The site on this BLUF domain-containing protein from Marinicauda poses a mixed chemical problem. Aromatic and aliphatic side chains from helices and strands form a greasy surface, while arginines, aspartates and exposed backbone lie around it. A binder has to cover the nonpolar part without leaving the polar groups short of partners. All structures and outcomes here come from computation, and none has been measured.

Target sequence: MTVPLKCVLYVSRSLIPAEREEFREQISEIMAQCDRNNRADDITGALAYDRGRFFQYVEGPADAIDALVARLFDDPRHKRVTIRADEPVATRLFPDWSMVLLNITAAPVPGYATADLEALSPGDLVARLQRAAAEDAILAVARRPGARD

Starting binder sequence: LKELFDFLEEQTPKELREIHKEFVRENYSDDPELAERVARQVDKYKDEDILFYFEMFVEVMNQ

The two are predicted to dock like this:
């Protein structure tokens, strides 16, 4: 029986112009969330950071993704989260790792020269993540628990 | 971990880039192809971004 899959693309803000310590705490919390999600729920995805915002795309079993979304809004540690997409999907876009950190700060899209990545449509953001992965713009990976050796 | 980050803040961009690549190769020593893919990204960072991306890498590896 095929398990229904969903994806969520969401944006969270870094706290006010982060001092390095606050920035590191925020990354550590995001990574701990990724590890918990992947260990329990078979969630994979991608993460990017740009100009004070984290862009996260997660995919996995629909019930697991719905639970993740509910937890995002209940967790006081998740500051100013905006859901950009929440959709069923046929296949995973980032199946190889529990999280892949991607460099998506390539040249600005024409017409968006002064806007940050939040001005892009959800589809354009996902396309940038996919392009970065295809071009090996990988900054780090976390492997799926139990997926190897 | 605070001590590592304090140490990194004292290094020049050139030193940070080499230290970062060493960490990449050590942390992905079981997959040299992946290690070199990530190391090539380190070479592409602007000097002003190197410390930021290195700190992100360290946090990812500490999970």
């Amino acid at each position: 029986m095929t398990v229904p899959l969903k994806c969520v693309l969401y944006v969270s803000r870094s706290l006010i112009p982060a001092e390095r310590e606050e920035f590191r705490e925020q990354i550590s919390e995001i990574m701990a969330q990724c590890d918990r999600n992947n260990r329990a729920d078979d969630i994979t995805g991608a993460l990017a950071y740009d100009r004070g915002r984290f862009f996260q795309y997660v995919e996995g079993p629909a019930d697991a993704i719905d639970a993740l979304v509910a937890r995002l809004f209940d967790d006081p540690r998740h500051k100013r989260v905006t859901i950009r997409a929440d959709e069923p999907v046929a296949t995973r876009l980032f199946p190889d790792w529990s999280m892949v950190l991607l460099n998506i700060t390539a040249a600005p899209v024409p017409g968006y020269a002064t806007a940050d990545l939040e001005a892009l449509s959800p589809g354009d953001l996902v396309a940038r993540l996919q392009r970065a992965a295809a071009e090996d713009a990988i900054l780090a990976v976390a492997r799926r628990p139990g997926a190897r050796d | 971990l605070k001590e590592l980050f304090d140490f990194l803040e004292e290094q020049t961009p050139k030193e940070l880039r080499e230290i970062h690549k060493e960490f990449v190769r050590e942390n992905y020593s079981d997959d040299p192809e992946l290690a070199e893919r990530v190391a090539r990204q380190v070479d592409k960072y602007k000097d002003e971004d190197i410390l930021f991306y290195f700190e992100m890498f360290v946090e990812v590896m500490n999970q």

The starting design is a 63-residue helical minibinder. Its helix 4 lies against target Phe23, Ile27 and Met31, helices 2 and 3 meet the target stretch from Asp136 to Val141, and helix 1 faces target Arg20 and Arg24. Each variant carries mutations in the binder and is compared with the parent, the best design up to that point.

## Variant 1: helix 4 and the tail

Phe52→Trp with Gln63→Thr leaves the ranking about where it is. The larger ring at 52 keeps target Phe23 and also reaches Arg20, while the shorter residue at 63 retains target Met31 but lets go of Ala32. The changes may be minor or may cancel, and neither is kept.

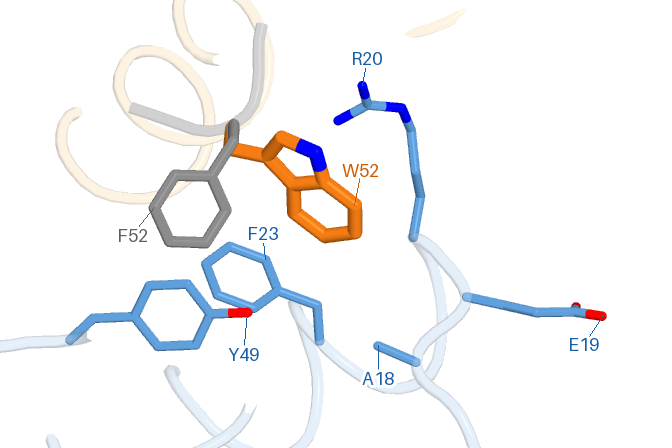
Phe52→Trp beside target Arg20, Phe23 and Tyr49, with the old side chain gray, the new one orange and target residues blue. These views use one predicted model apiece and draw its polar contacts as dashes; the text follows the consensus of the predictions, so the two can differ.

## Variant 2: helix 3

Gln41→Glu ranks level with the parent. The glutamate stays against target Ala137 and exchanges contact with Leu139 for a hydrogen bond to Asn103. That trade appears to be even, so the starting design remains the parent.

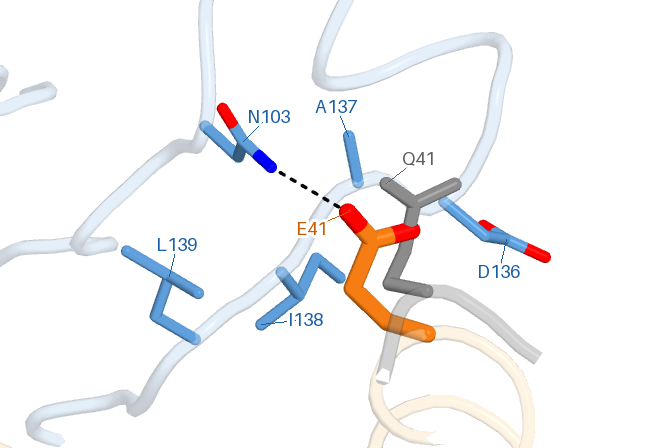
Gln41→Glu near target Asn103, Ala137 and Leu139.

## Variant 3: helix 1

Phe5→Tyr is computed to be neutral and is set aside. Either ring rests against target Arg24, and the added hydroxyl finds no steady partner.

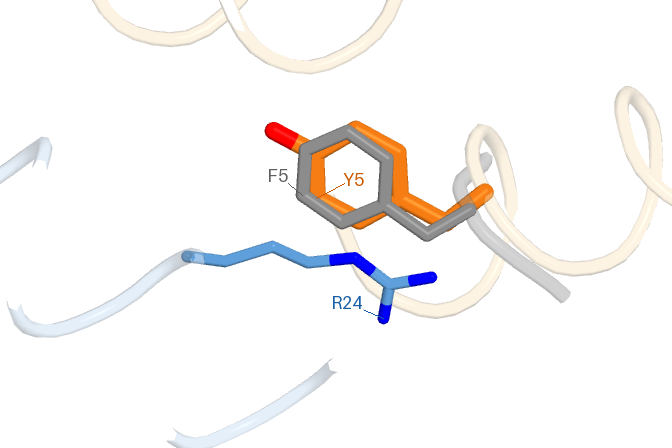
Phe5→Tyr next to target Arg24.

## Variant 4: helices 1 and 3

Lys2→Ser with Gln41→Ala outperforms the parent in silico. Position 2 has no lasting contact with the target in either form. Ala41 keeps target Ala137 and gives up Leu139, while hydrogen bonds appear elsewhere: binder Arg37 and Lys44 reach the backbone of target Ala133 and Glu135 respectively, and binder Tyr53 reaches target Asn103.

A small residue at 41 may let helix 3 settle closer, although the pairing leaves the credit unresolved. Both mutations pass into the new parent.

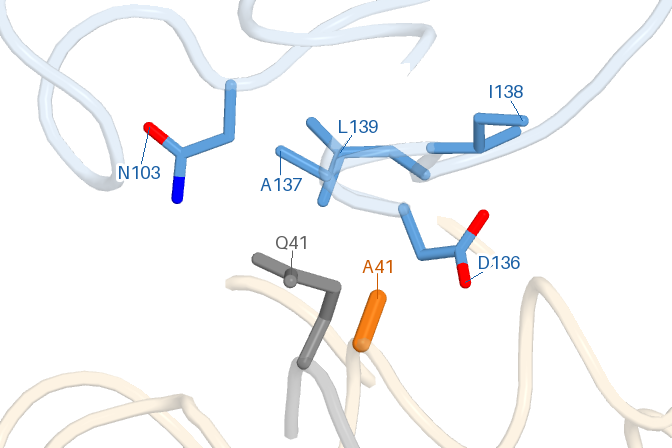
Gln41→Ala among target Asn103, Ala137 and Leu139.

## Variant 5: helix 4 and the loop before it

Tyr45→Thr, Phe52→Ile and Val60→Met together give a better predicted binder. Val60 touches target Ser28 and Met31, whereas the longer, flexible methionine spans from Met31 to Met99, Ala140, Val141 and Ala142. Ile52 keeps target Phe23 and Tyr49 and adds Ile16. Thr45 only grazes target Asn103 and the Leu139 that tyrosine covered.

The binder also shifts on the target. Its Asp6 pairs with target Arg24 and its Glu9 with Arg20 and Arg24, while the recent backbone bonds from binder Arg37 and Lys44 disappear. Fuller nonpolar burial at 60 is a plausible cause, but no mutation is isolated. All three are carried forward.

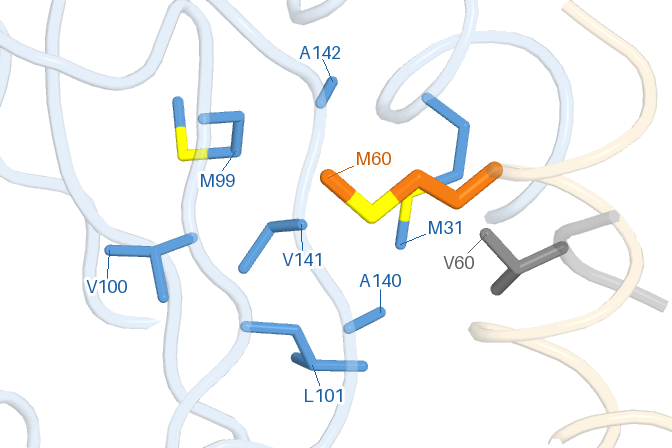
Val60→Met amid target Met31, Met99, Ala140, Val141 and Ala142.

## Variant 6: helices 3 and 4

Ala41→Leu with Leu51→Asp ranks worse. Locally both look useful: Leu41 adds target Asn103 and Leu139, and Asp51 turns a glancing contact with target Arg20 into a salt bridge. However, binder Tyr28 leaves target Val141 and moves its backbone hydrogen bond to Leu139, and binder Asp31 loses target Arg143. Bulk at 41 may displace the neighboring helix, though Asp51 could share the blame. The parent stands.

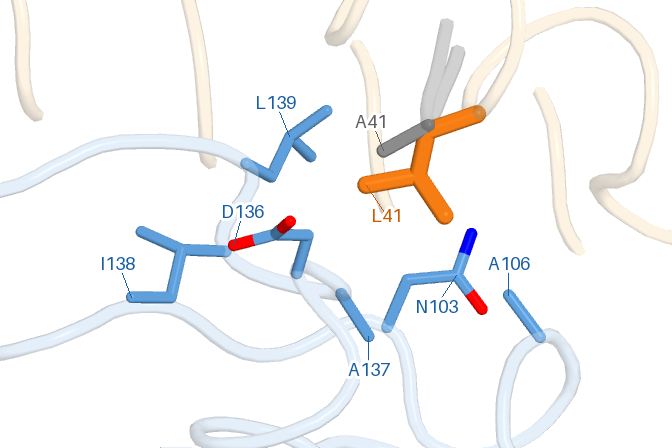
Ala41→Leu facing target Asn103, Ala137 and Leu139.

## Variant 7: helix 1

Asp6→Glu makes no appreciable difference in silico. The longer acid loses the salt bridge to target Arg24, which suggests that this pairing contributes little by itself. Asp6 stays.

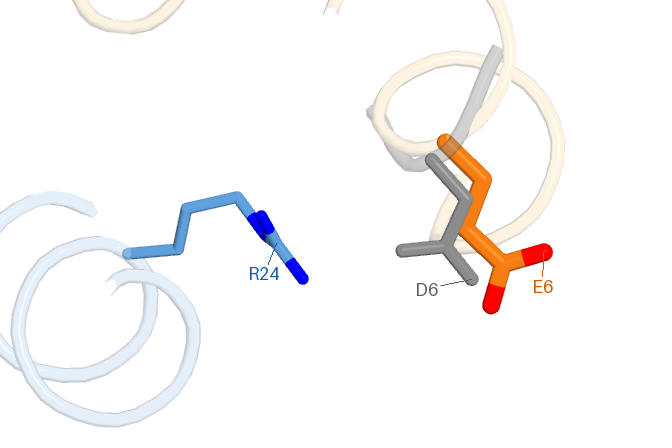
Asp6→Glu beside target Arg24.

## Variant 8: helix 4

Met60→Tyr is computed to be unfavorable. Tyrosine retains target Met31, Met99 and Ala142, but loses Ala140 and Val141 and touches Asp35 instead. A rigid ring with a polar tip probably cannot follow this nonpolar hollow as methionine does. As a lone mutation, it shows that the side chain at 60 matters, and Met60 is retained.

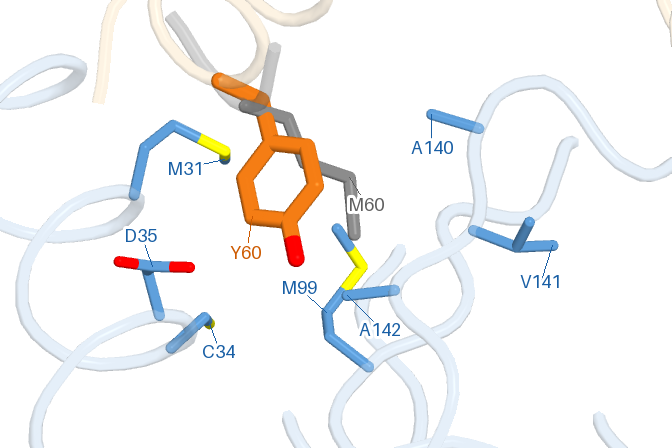
Met60→Tyr with target Met31, Asp35, Met99 and Ala140 to Ala142.

## Variant 9: helices 1 and 4

With Glu9→Arg and Ile52→Met, the design ranks much as before. Met52 meets the same target residues as isoleucine: Ile16, Phe23 and Tyr49. Arg9 gives up the salt bridges to target Arg20 and Arg24 and puts a positive charge near Arg24, and binder Asp6 and Asp31 lose their bridges too.

Binder Arg37 regains the backbone of target Ala133, but the contacts do not really explain why so much is tolerated. Neither mutation is adopted.

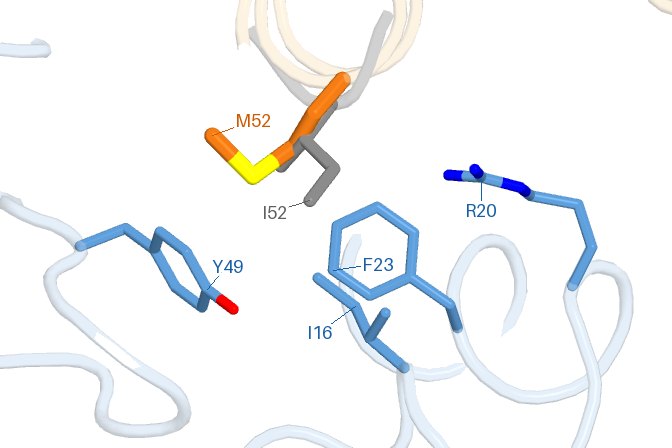
Ile52→Met against target Ile16, Phe23 and Tyr49.

## Variant 10: helices 3 and 4

Arg37→Asn with Glu59→Lys neither outperforms nor underperforms the parent in silico. Asn37 drops the salt bridge to target Asp136 and barely reaches the target. Lys59 preserves glutamate's contacts with target Ile27, Ser28 and Met31, including the Ser28 hydrogen bond, and adds a bond to the backbone of Arg24. Reach may count for more than charge at 59, unless a gain there masks a loss at 37. The parent is unchanged.

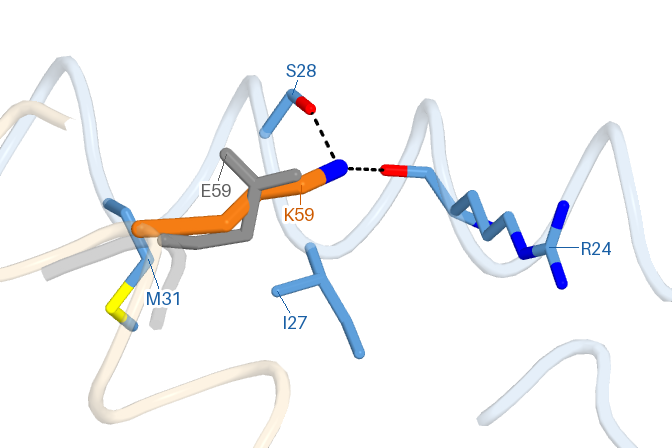
Glu59→Lys along target Arg24, Ile27, Ser28 and Met31.

## Variant 11: helix 4

Glu55→Met yields a comparable predicted binder. A salt bridge to target Arg20 gives way to nonpolar contact with Phe23, Ile27 and the side of Arg24. Position 55 sits where charged and greasy surfaces meet, which may be why either chemistry serves. Glutamate remains.

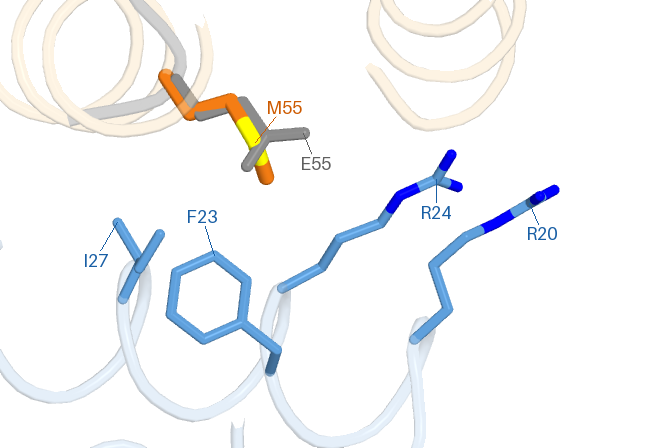
Glu55→Met near target Arg20, Phe23, Arg24 and Ile27.

## Variant 12: helix 4

For Met56→Leu, the computed effect is negligible. The shorter, branched leucine no longer reaches target Leu47 or Tyr49 but still covers Ile27, Met31, Phe54 and Leu101. That coverage seems sufficient, though it gives no reason to replace Met56.

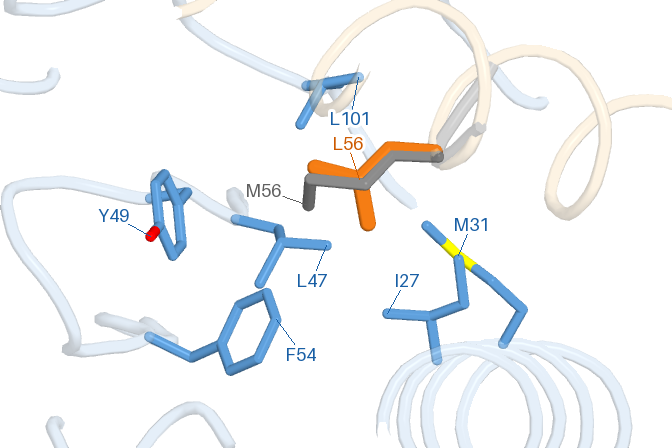
Met56→Leu surrounded by target Ile27, Met31, Leu47, Tyr49, Phe54 and Leu101.

## Variant 13: helices 3 and 4 and the tail

The combination of Val38→Met, Ile52→Phe and Gln63→Asn underperforms in silico. Met38 extends beyond target Ile138 and Leu139 to Ala140 and Val141, while Phe52 loses target Ile16. Asn63 no longer holds the target at all, where glutamine lay along Met31, Ala32 and Asp35 and hydrogen-bonded to Arg36.

The detached tail, the lost Ile16 contact or crowding at 38 could each be responsible. None of these mutations is kept.

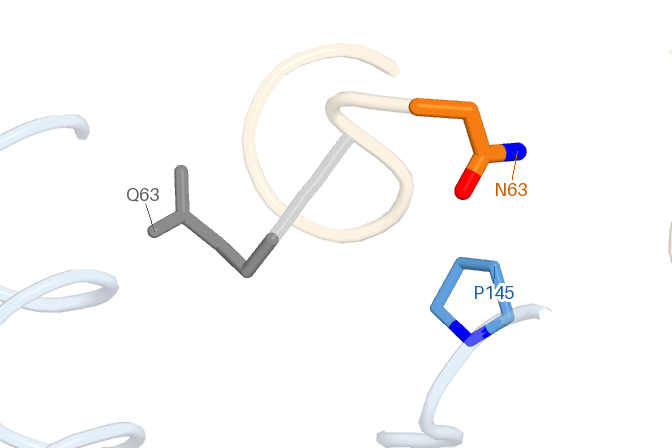
Gln63→Asn with target Pro145, the old binder laid onto the new pose.

## Variant 14: helices 1 and 3

Glu9→Lys, Ala41→Arg and Lys44→Met make a poorer predicted binder. Lys9 abandons the bridges to target Arg20 and Arg24. Arg41 adds target Asn103 and Leu139 and bonds to the Asn103 backbone, while Met44 trades a faint contact with target Asp136 for Ala106.

Because variant 9 tolerates a positive charge at 9, suspicion falls more on helix 3. A larger residue at 41 again accompanies a decline despite added contacts, although it is never tested alone against alanine. The parent is retained.

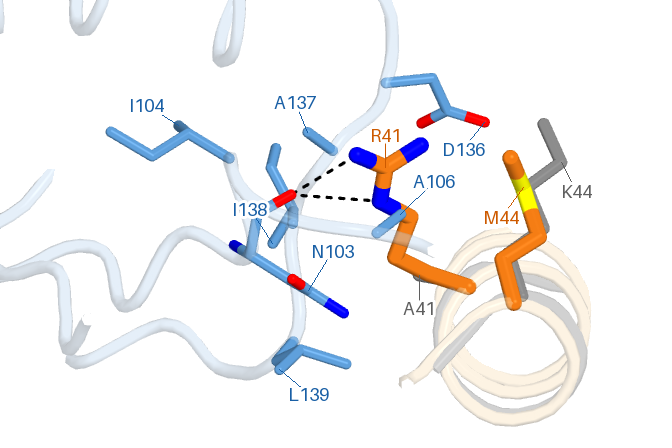
Ala41→Arg and Lys44→Met near target Asn103, Ala106, Asp136, Ala137 and Leu139.

## Variant 15: helix 2

His20→Tyr is computed to be favorable. Histidine makes no steady contact, whereas the longer tyrosine hydrogen-bonds to the backbone of target Leu139. Elsewhere, binder Asp30 pairs with target Arg143, and binder Arg37 and Tyr53 bond to the backbone of target Ala133 and Leu102 respectively.

The gain belongs to this single mutation, probably because the hydroxyl reaches an exposed backbone group and steadies the surrounding interface. This design becomes the parent.

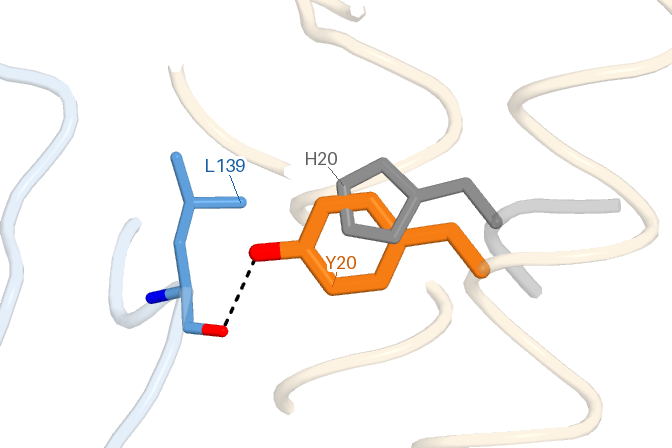
His20→Tyr beside target Leu139.

## Variant 16: helices 2 and 3

Tyr20→Ile with Arg37→Lys ranks far worse. Isoleucine has no hydroxyl to offer the backbone of target Leu139 and falls out of contact. Lys37 keeps the salt bridge to target Asp136 but loses the bond to Ala133. The bridges from binder Asp6 to target Arg24 and from binder Asp30 to target Arg143 also go. Given variants 10 and 15, losing Tyr20 is the likelier cause, and both mutations are discarded.

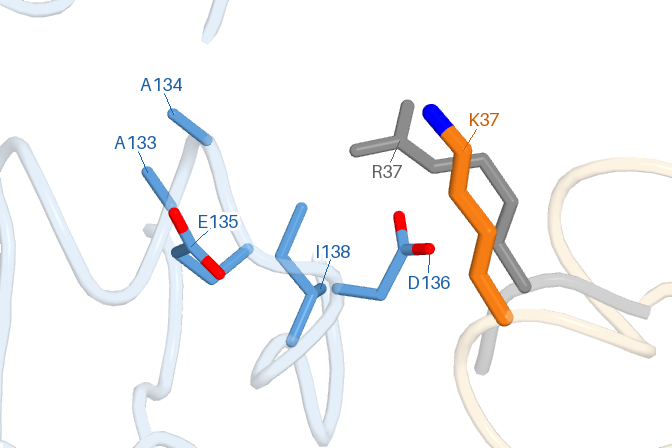
Arg37→Lys near target Ala133 and Asp136.

## Variant 17: helix 3

Lys44→Glu has little effect on the ranking. Lysine only brushes target Asn103 and Asp136, and glutamate brushes just Asn103, so the position appears peripheral. Binder Arg37 loses its bond to target Ala133 without evident cost. Lys44 stays.

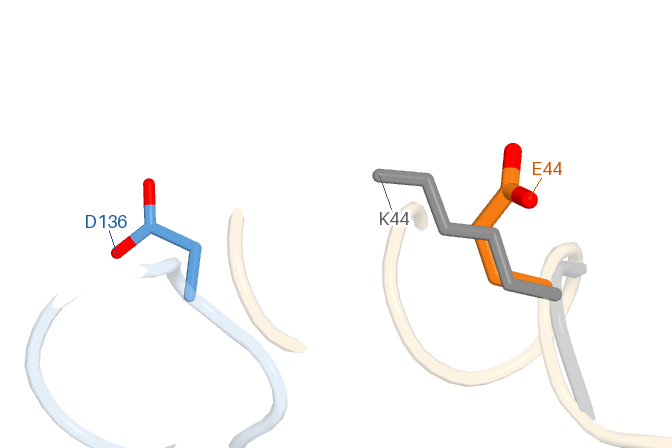
Lys44→Glu near target Asp136.

## Variant 18: helix 3 and the loop after it

Arg37→Lys with Lys46→Glu performs on a par with the parent in silico and is not adopted. Lys37 rests against target Asp136 without the salt bridge or the Ala133 hydrogen bond. Position 46 skims target Thr105 either way, and as glutamate also Pro108. Tolerance of Lys37 here strengthens the inference that the large drop in variant 16 comes mainly from replacing Tyr20.

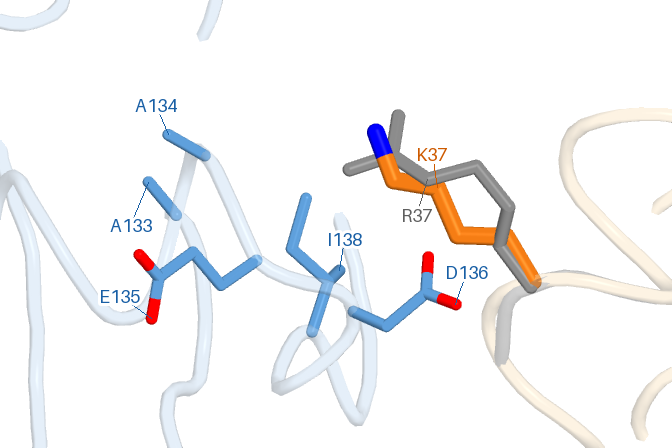
Arg37→Lys alongside target Ala133 to Asp136 and Ile138.

## The resulting design

The best design is variant 15, which carries Lys2→Ser, His20→Tyr, Gln41→Ala, Tyr45→Thr, Phe52→Ile and Val60→Met. It ranks far better than the start, and its interface is predicted with confidence.

Final binder sequence: LSELFDFLEEQTPKELREIYKEFVRENYSDDPELAERVARAVDKTKDEDILIYFEMFVEMMNQ

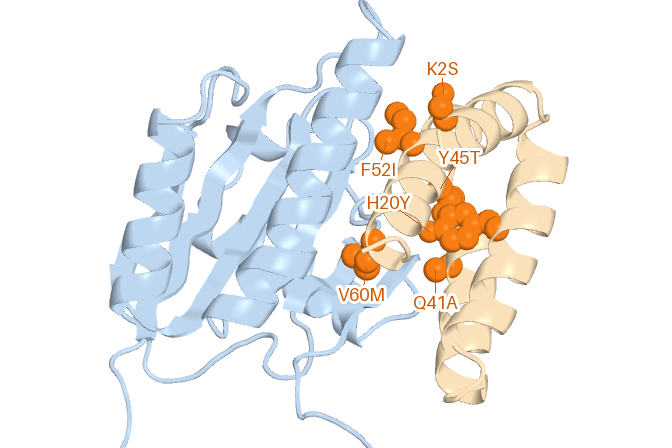
The whole final complex, with the target pale blue, the binder pale orange and side chains that differ from the start as orange spheres.

## What the predictions favor

The predictions favor a nonpolar face on binder helix 4. Position 60 suits a long, flexible side chain that links target Met31 and Met99 to Ala140 through Ala142. Position 56 accepts methionine or leucine over target Ile27, Phe54 and Leu101, and position 52 accepts isoleucine or methionine against target Phe23 and Tyr49.

Beside that face, the favored design uses tyrosines to satisfy target backbone: Tyr20 at Leu139, Tyr28 at Val141, and Tyr53 at Tyr49 and Leu102. Of these, only Tyr20 is tested directly. Binder acids complement the surrounding target arginines, but individual salt bridges seem expendable, and positions 6, 9, 37, 44, 55 and 59 all tolerate some substitution.

The clearest things to avoid are tyrosine at 60 and loss of the tyrosine at 20. More tentatively, since the evidence comes from combined mutations, the predictions favor keeping position 41 small against target Ala137 and leaving Val38 and Gln63 in place. Added contacts at one residue are not enough, and should be weighed against what the rest of the interface gives up.